Client: What surface of the target does this binder cover?

Consultant: It covers a helical face of a bAvd-like domain-containing protein from Eubacteriales, where tyrosines and aliphatic side chains lie among many charged ones. Every structure and binding effect here is computed, so nothing has been measured.

Client: The target sequence is: MQQEKFKVIGYIRNLINNVDKNLENFPKKDIEIKNRIRNSSYDLLELAYEANTTEDDGIKISIINKCIAKAKIIDFLVNLSYEKQIINNKRYIKFGESIDEIIKYLVGWKKSIKNQ

The starting design, an 81-residue minibinder, is: MKLTKEEARRMAEDVVESGSSEVIIAYASLFGDNPSTSPDLLSTVFDNLEFALGANERGEMDDETLAELVQTRFTILGRAN

Predicted starting complex, target first:
């Protein structure tokens, strides 16, 4: 069904809000990591909107795969931020949960297209 | 299901040592009726378990955080369908 795409857009918007709220105190030496997380989260939302407005199923699936790749690089950058001790345990767990939910719903969206 | 710290470590160790998506799925089935079989989600969870277990073994992540990470990731996997 179409419920997965509505959920994933909501989860991506929530990720962007959490990035704005929880990454504001990055050390200046690590600011590029913060910028890449923020910009990648915006790219992820843009790709999700592009997939939603695309009618060709093959192209739509290709764009959703790019969304998954973008979510995975955000996940890596969050791991790196934790390893550098920039974000605490609670933030690390919350970001990881958010990213897994996004990937879960992207996969569900892709599967729903293939089953039509 | 609620994991103790020891159970969570054992699960993370089993997954990472096996490198097997079947082990991940088997553990995920304890957390929900329809565990994910998607390579995209399974590989992400594997990568995070490997990272977290490594950080825990180096003393950078405490046992409570490891347990919470394992709990949340498998809860998501078990309810993915």
């Amino acid at each position: 069904m179409q419920q997965e795409k509505f959920k994933v857009i909501g989860y991506i918007r929530n990720l962007i809000n959490n990035v704005d709220k929880n990454l504001e105190n990055f050390p200046k030496k690590d600011i590029e990591i913060k910028n890449r997380i923020r910009n990648s989260s915006y790219d992820l939302l843009e790709l999700a909107y592009e997939a939603n407005t695309t009618e060709d199923d093959g192209i739509k699936i290709s764009i959703i795969n790019k969304c998954i790749a973008k979510a995975k690089i955000i996940d890596f950058l969050v791991n790196l931020s934790y390893e550098k001790q920039i974000i605490n345990n609670k933030r690390y767990i919350k970001f990881g949960e958010s990213i897994d939910e996004i990937i879960k719903y992207l996969v569900g969206w892709k599967k729903s297209i293939k089953n039509q | 299901m609620k994991l103790t710290k020891e159970e969570a470590r054992r699960m993370a160790e089993d997954v990472v040592e096996s490198g097997s998506s079947e082990v991940i799925i088997a553990y995920a089935s304890l957390f929900g009726d329809n565990p994910s079989t998607s390579p995209d989600l399974l590989s992400t969870v594997f990568d995070n378990l490997e990272f977290a277990l490594g950080a825990n073994e180096r003393g950078e992540m405490d046992d409570e955080t490891l347990a919470e990470l394992v709990q949340t990731r498998f809860t998501i996997l078990g309810r993915a369908n």

How do they meet?

Consultant: The binder mainly uses helices 3 and 4. On helix 3, D40 forms a salt bridge with target K110, L41 rests on target I103 and K104, N48 hydrogen-bonds to target D75 and N79, and F51 lies against target Y82 and Y92. On helix 4, L69 meets target Y92 and I93, R73 pairs with target D100, and I76 lies along target E97, D100 and E101.

Client: What does I76A, on helix 4, do?

Consultant: It ranks far worse than the start, which remains the running best. Isoleucine lies against target E97, D100 and E101, whereas alanine only grazes the latter two. Even acidic residues offer carbon atoms to pack against, and a methyl group is probably too short to cover them.

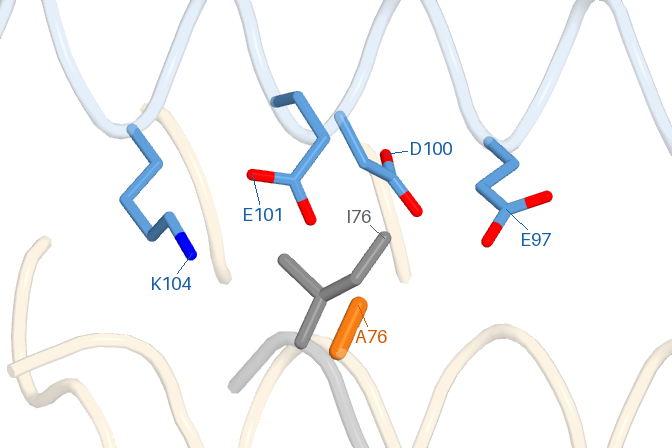
Binder mutation I76A, with the old side chain gray, the new one orange, and target E97, D100, E101 and K104 blue. Each close-up shows one of several predicted models, with close polar atoms joined by dashes; the text counts only contacts that most of the models share.

Client: And L69V, on the same helix?

Consultant: This ranks better and becomes the running best. Valine keeps leucine's contacts with target Y92 and I93. Elsewhere, binder T72 meets target E97 and binder R73 gains a salt bridge to target D75, while binder T65 leaves target I93. The smaller hydrophobic side chain may let the helix settle more comfortably.

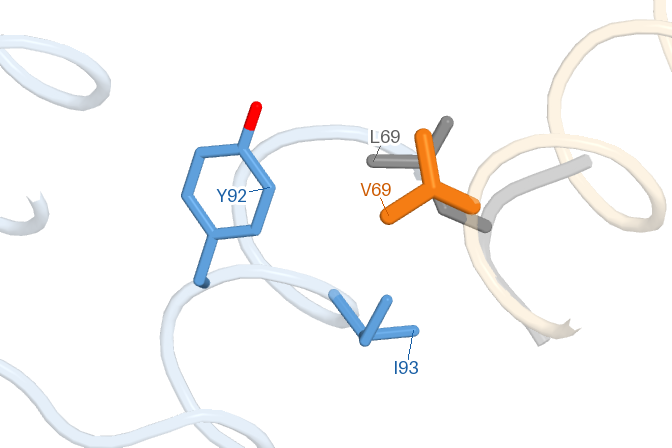
Binder mutation L69V beside target Y92 and I93.

Client: How does F51N, on helix 3, fare?

Consultant: It is predicted to bind far more weakly and is dropped. The phenyl ring spans target N79, Y82, E83 and Y92, but asparagine merely brushes N79. A small polar amide apparently cannot replace a broad ring against this partly aromatic patch.

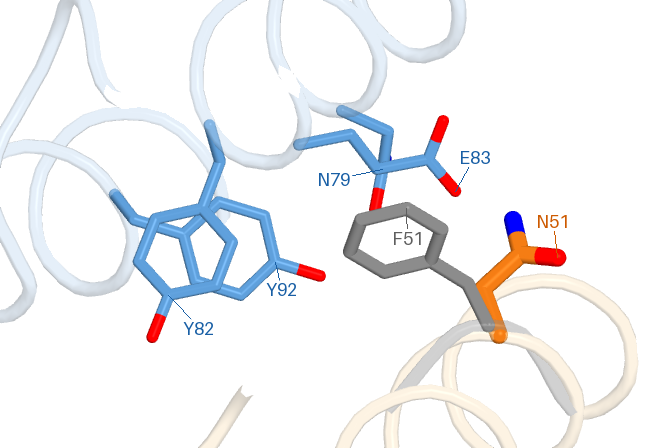
Binder mutation F51N with target N79, Y82, E83 and Y92.

Client: What about T44S, also on helix 3?

Consultant: It ranks better, making L69V+T44S the running best. Before this step, threonine makes only glancing contact with target K72, D75, D100 and I103. Serine hydrogen-bonds to D100, perhaps because losing the methyl frees its hydroxyl to turn toward the carboxylate. Binder T65 also regains target I93, and binder I76 reaches target K104.

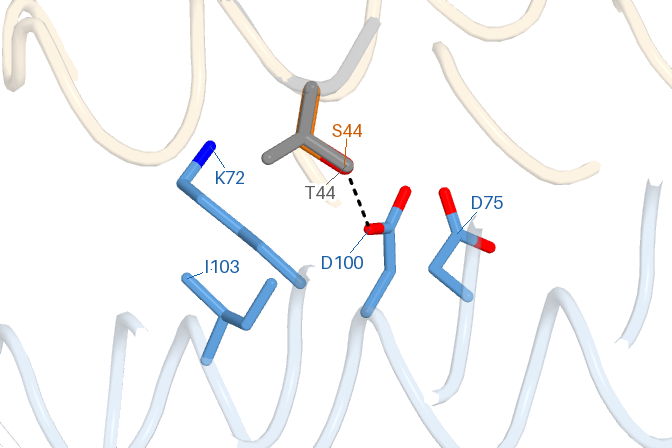
Binder mutation T44S among target K72, D75, D100 and I103.

Client: What happens with S44N at that position?

Consultant: The design ranks worse, so serine stays. Asparagine also hydrogen-bonds to target D100, but binder R73 loses its salt bridge to target D75 and binder S38 comes off target V107. The amide may keep the local bond at the expense of the fit elsewhere.

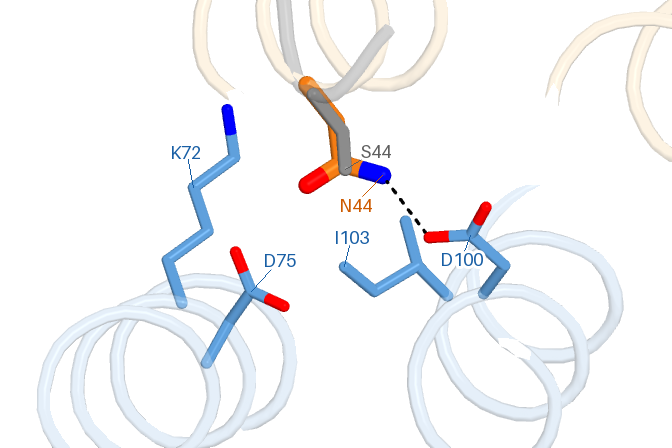
Binder mutation S44N among target K72, D75, D100 and I103.

Client: How about I76L, back on helix 4?

Consultant: Predicted binding is weaker, and isoleucine is retained. Leucine touches target D100 and K104 but gives up E97 and E101. Binder T72 also loses target E97, and binder R73 its bridge to target D75. Since the two side chains are equal in size, the position of the branch seems to matter.

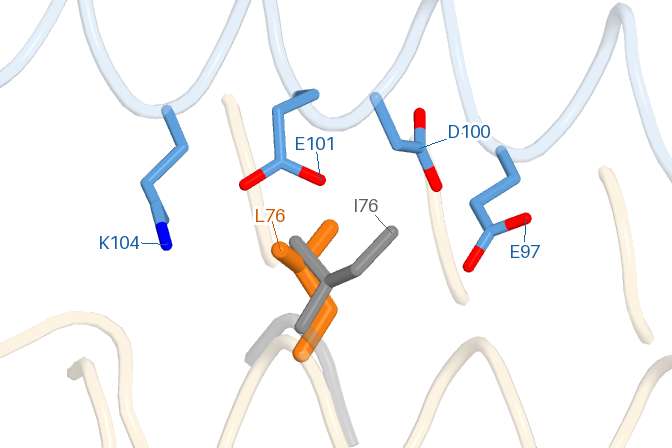
Binder mutation I76L with target E97, D100, E101 and K104.

Client: Where does N48H, on helix 3, rank?

Consultant: Far worse than the running best, so it is set aside. Asparagine hydrogen-bonds to target D75 and N79. Histidine keeps D75, trades N79 for D100 and touches target G96. Meanwhile, binder R58 loses its salt bridge to target E83, and binder V69 loses target I93. The bulkier ring probably disturbs the fit despite finding partners of its own.

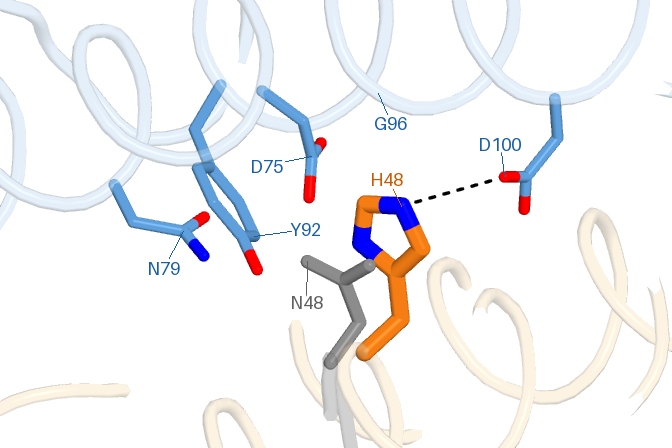
Binder mutation N48H with target D75, N79, Y92, G96 and D100.

Client: And A80Q, in the loop after helix 4?

Consultant: It ranks about the same and is not carried forward. Alanine rests on target K104, while glutamine hardly meets it, although binder I76 and R79 gain backbone hydrogen bonds to that lysine. These changes at the edge of the interface may offset one another.

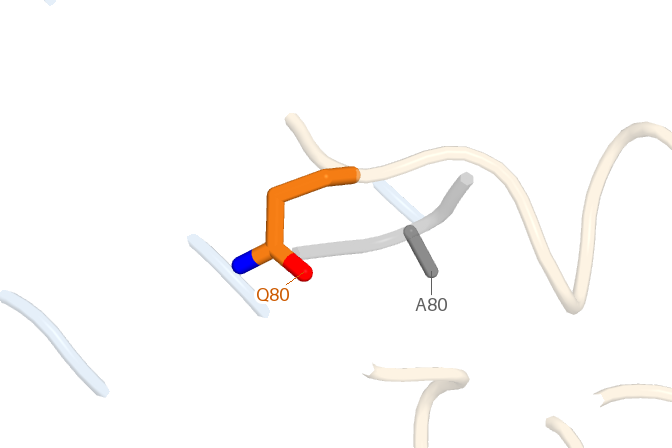
Binder mutation A80Q, with the old binder laid onto the new pose and no target residue near enough to draw.

Client: What comes of A55M, on helix 3?

Consultant: It is predicted to bind more tightly, and the running best becomes L69V+T44S+A55M. Alanine has no consistent target contact, whereas methionine reaches target Y82 and E83. Its long, flexible, nonpolar side chain plausibly extends the patch covered by binder F51. Binder T65 also shifts from target I93 to Y92, and binder E60 loses a backbone hydrogen bond to target Y82.

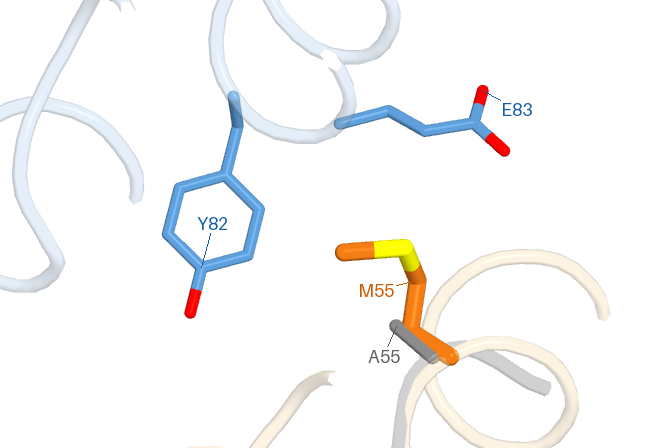
Binder mutation A55M beside target Y82 and E83.

Client: What does S43T do, earlier on that helix?

Consultant: The ranking is essentially unchanged, and serine stays. Both side chains hydrogen-bond to target K72, so the shared hydroxyl seems sufficient and the extra methyl tolerated.

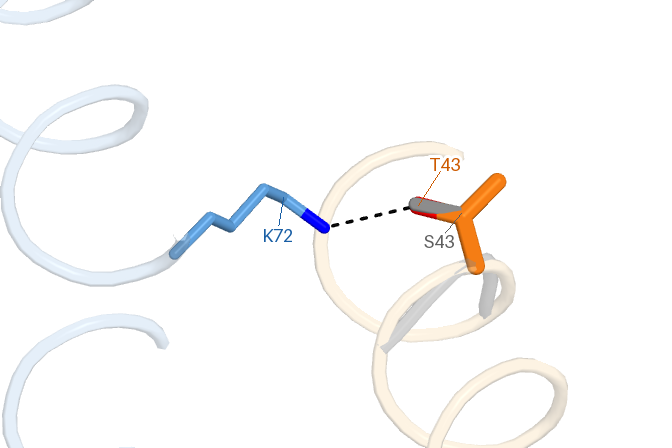
Binder mutation S43T beside target K72.

Client: How does F51R, on helix 3, compare?

Consultant: It ranks far worse and is discarded. Arginine keeps contact with target N79 and forms a salt bridge to target D75, but abandons Y82, E83 and Y92. The new charge pair apparently cannot repay the lost aromatic packing.

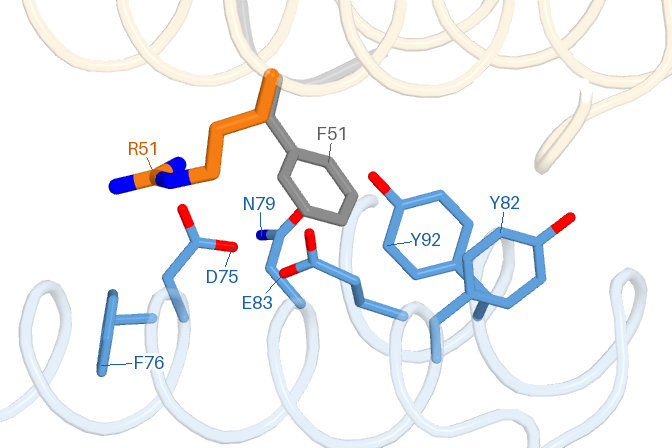
Binder mutation F51R with target D75, F76, N79, Y82, E83 and Y92.

Client: And S44Q, on the same helix?

Consultant: This step ranks about level with the running best, which keeps serine. Glutamine retains the hydrogen bond to target D100, adds others to target K72 and D75, and leans on target I103, while binder T65 loses target Y92. Ordering and desolvating a longer side chain may cancel the gains. Because the shorter asparagine ranks worse than serine, size alone cannot explain this position.

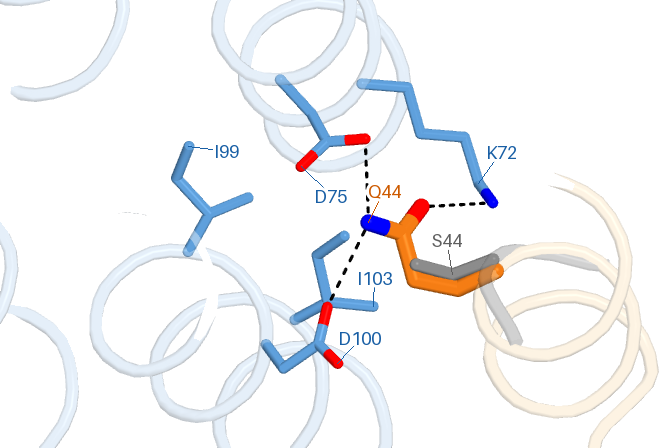
Binder mutation S44Q among target K72, D75, I99, D100 and I103.

Client: What is the result of I76Q, on helix 4?

Consultant: Predicted binding is far weaker, so isoleucine remains. Glutamine touches target E97 and hydrogen-bonds to its backbone and to E101, but lacks isoleucine's packing against D100, E101 and K104. Binder S44 also loses its bond to target D100, and binder F51 leaves target Y82. As with alanine and leucine, the likely problem is a poorer nonpolar fit.

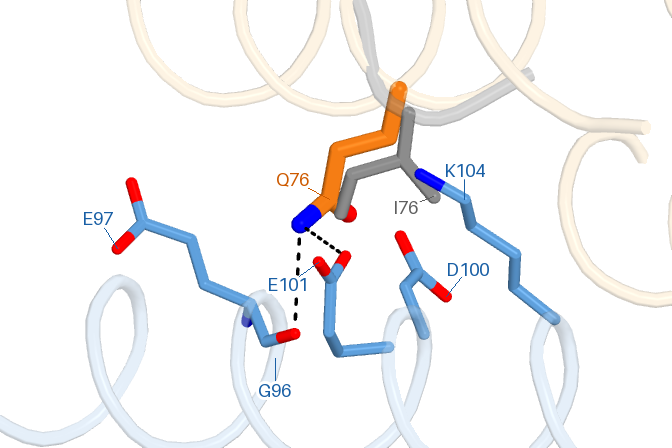
Binder mutation I76Q with target G96, E97, D100, E101 and K104.

Client: What about F51K, on helix 3?

Consultant: It ranks far worse and is not kept. Lysine holds on to target N79 but loses Y82, E83 and Y92. Asparagine, arginine and lysine all forfeit both target tyrosines, which suggests that covering them is the phenylalanine's main contribution.

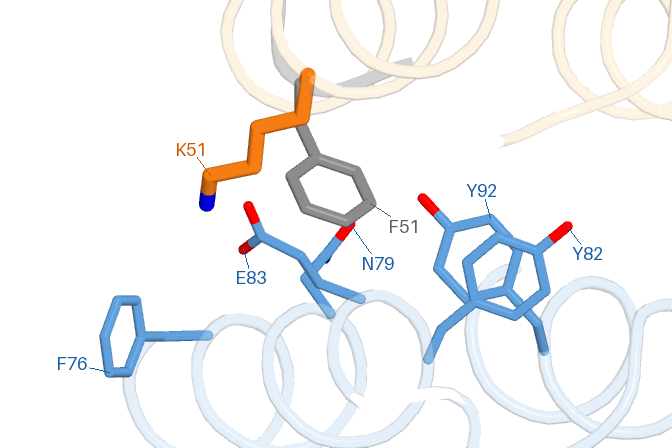
Binder mutation F51K with target F76, N79, Y82, E83 and Y92.

Client: How does R58V, toward the end of helix 3, fare?

Consultant: It ranks worse, leaving the running best as it is. Arginine forms a salt bridge with target E83, while valine makes no lasting target contact. Binder E60 moves away from the like charge of E83 and hydrogen-bonds to target Q85, but that seemingly does not compensate.

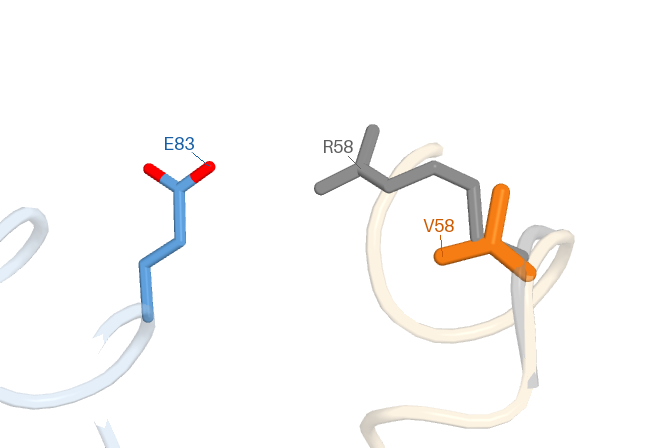
Binder mutation R58V with target E83.

Client: And R79Q, at the end of helix 4?

Consultant: Predicted binding is much the same, and the mutation is not adopted. Arginine only skims target K104, and glutamine has no stable partner on the target, so there is probably little to lose or gain.

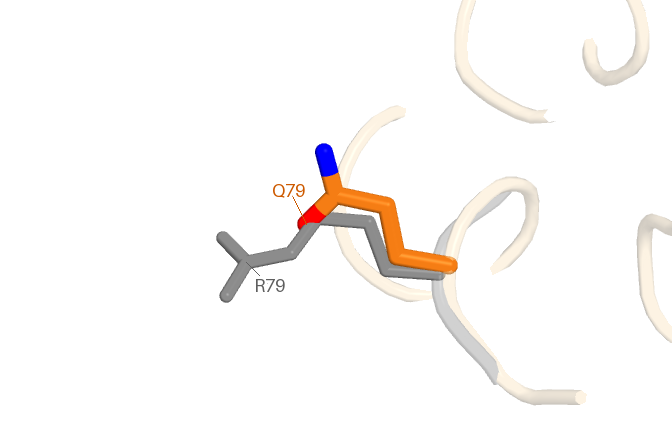
Binder mutation R79Q, with no target residue near enough to draw.

Client: What does R73Y, on helix 4, do?

Consultant: It ranks about the same, though in a different pose, and arginine stays. Arginine bridges target D75 and D100 and lies against G96 and D100, whereas tyrosine sits on target I73 and F76. With the binder placed differently, the tie does not show that tyrosine can replace arginine in the original arrangement.

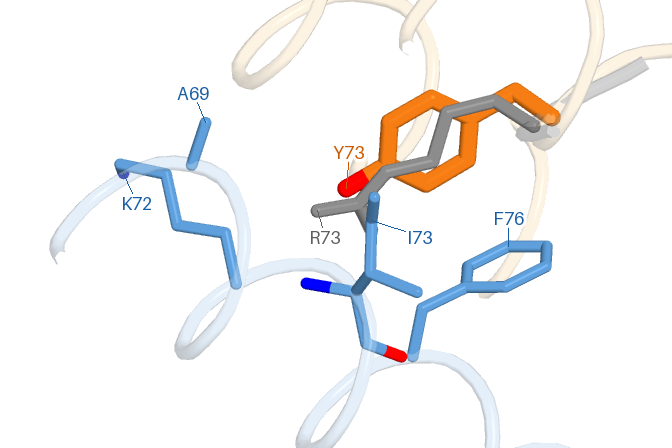
Binder mutation R73Y, with the old binder laid onto the new pose, near target A69, K72, I73 and F76.

Client: Which design is best overall?

Consultant: L69V+T44S+A55M, which ranks far better than the start and has a confidently predicted interface. Its sequence is: MKLTKEEARRMAEDVVESGSSEVIIAYASLFGDNPSTSPDLLSSVFDNLEFALGMNERGEMDDETLAEVVQTRFTILGRAN

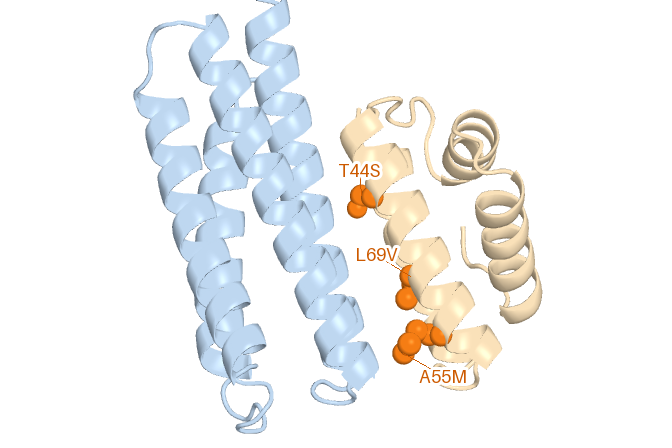
The whole final complex, with the target pale blue, the binder pale orange, and the side chains from T44S, A55M and L69V as orange spheres.

Client: So what does this target want from a binder?

Consultant: The predictions favor nonpolar cover over target Y82, Y92 and I93, supplied by an aromatic ring at binder position 51, methionine at 55 and a compact valine at 69. At binder position 76, they favor isoleucine's particular shape along target E97, D100, E101 and K104, charged though that surface is.

Around target D75, N79 and D100, they favor well-fitting hydrogen-bonding groups: asparagine at binder position 48 and serine at 44, where glutamine does about as well. Arginine at binder position 58 suits target E83. Binder D40 and L41 also make interface contacts but are untested, and binder R73 pairs with the target's acids in this pose. The mutations tried at binder positions 43, 79 and 80 make little difference.

On the binder, the predictions argue against polar or charged replacements at 51, shrinking or reshaping 76 or making it polar, histidine at 48, asparagine at 44 and valine at 58. Above all, they disfavor giving up well-fitted packing to gain a hydrogen bond or salt bridge.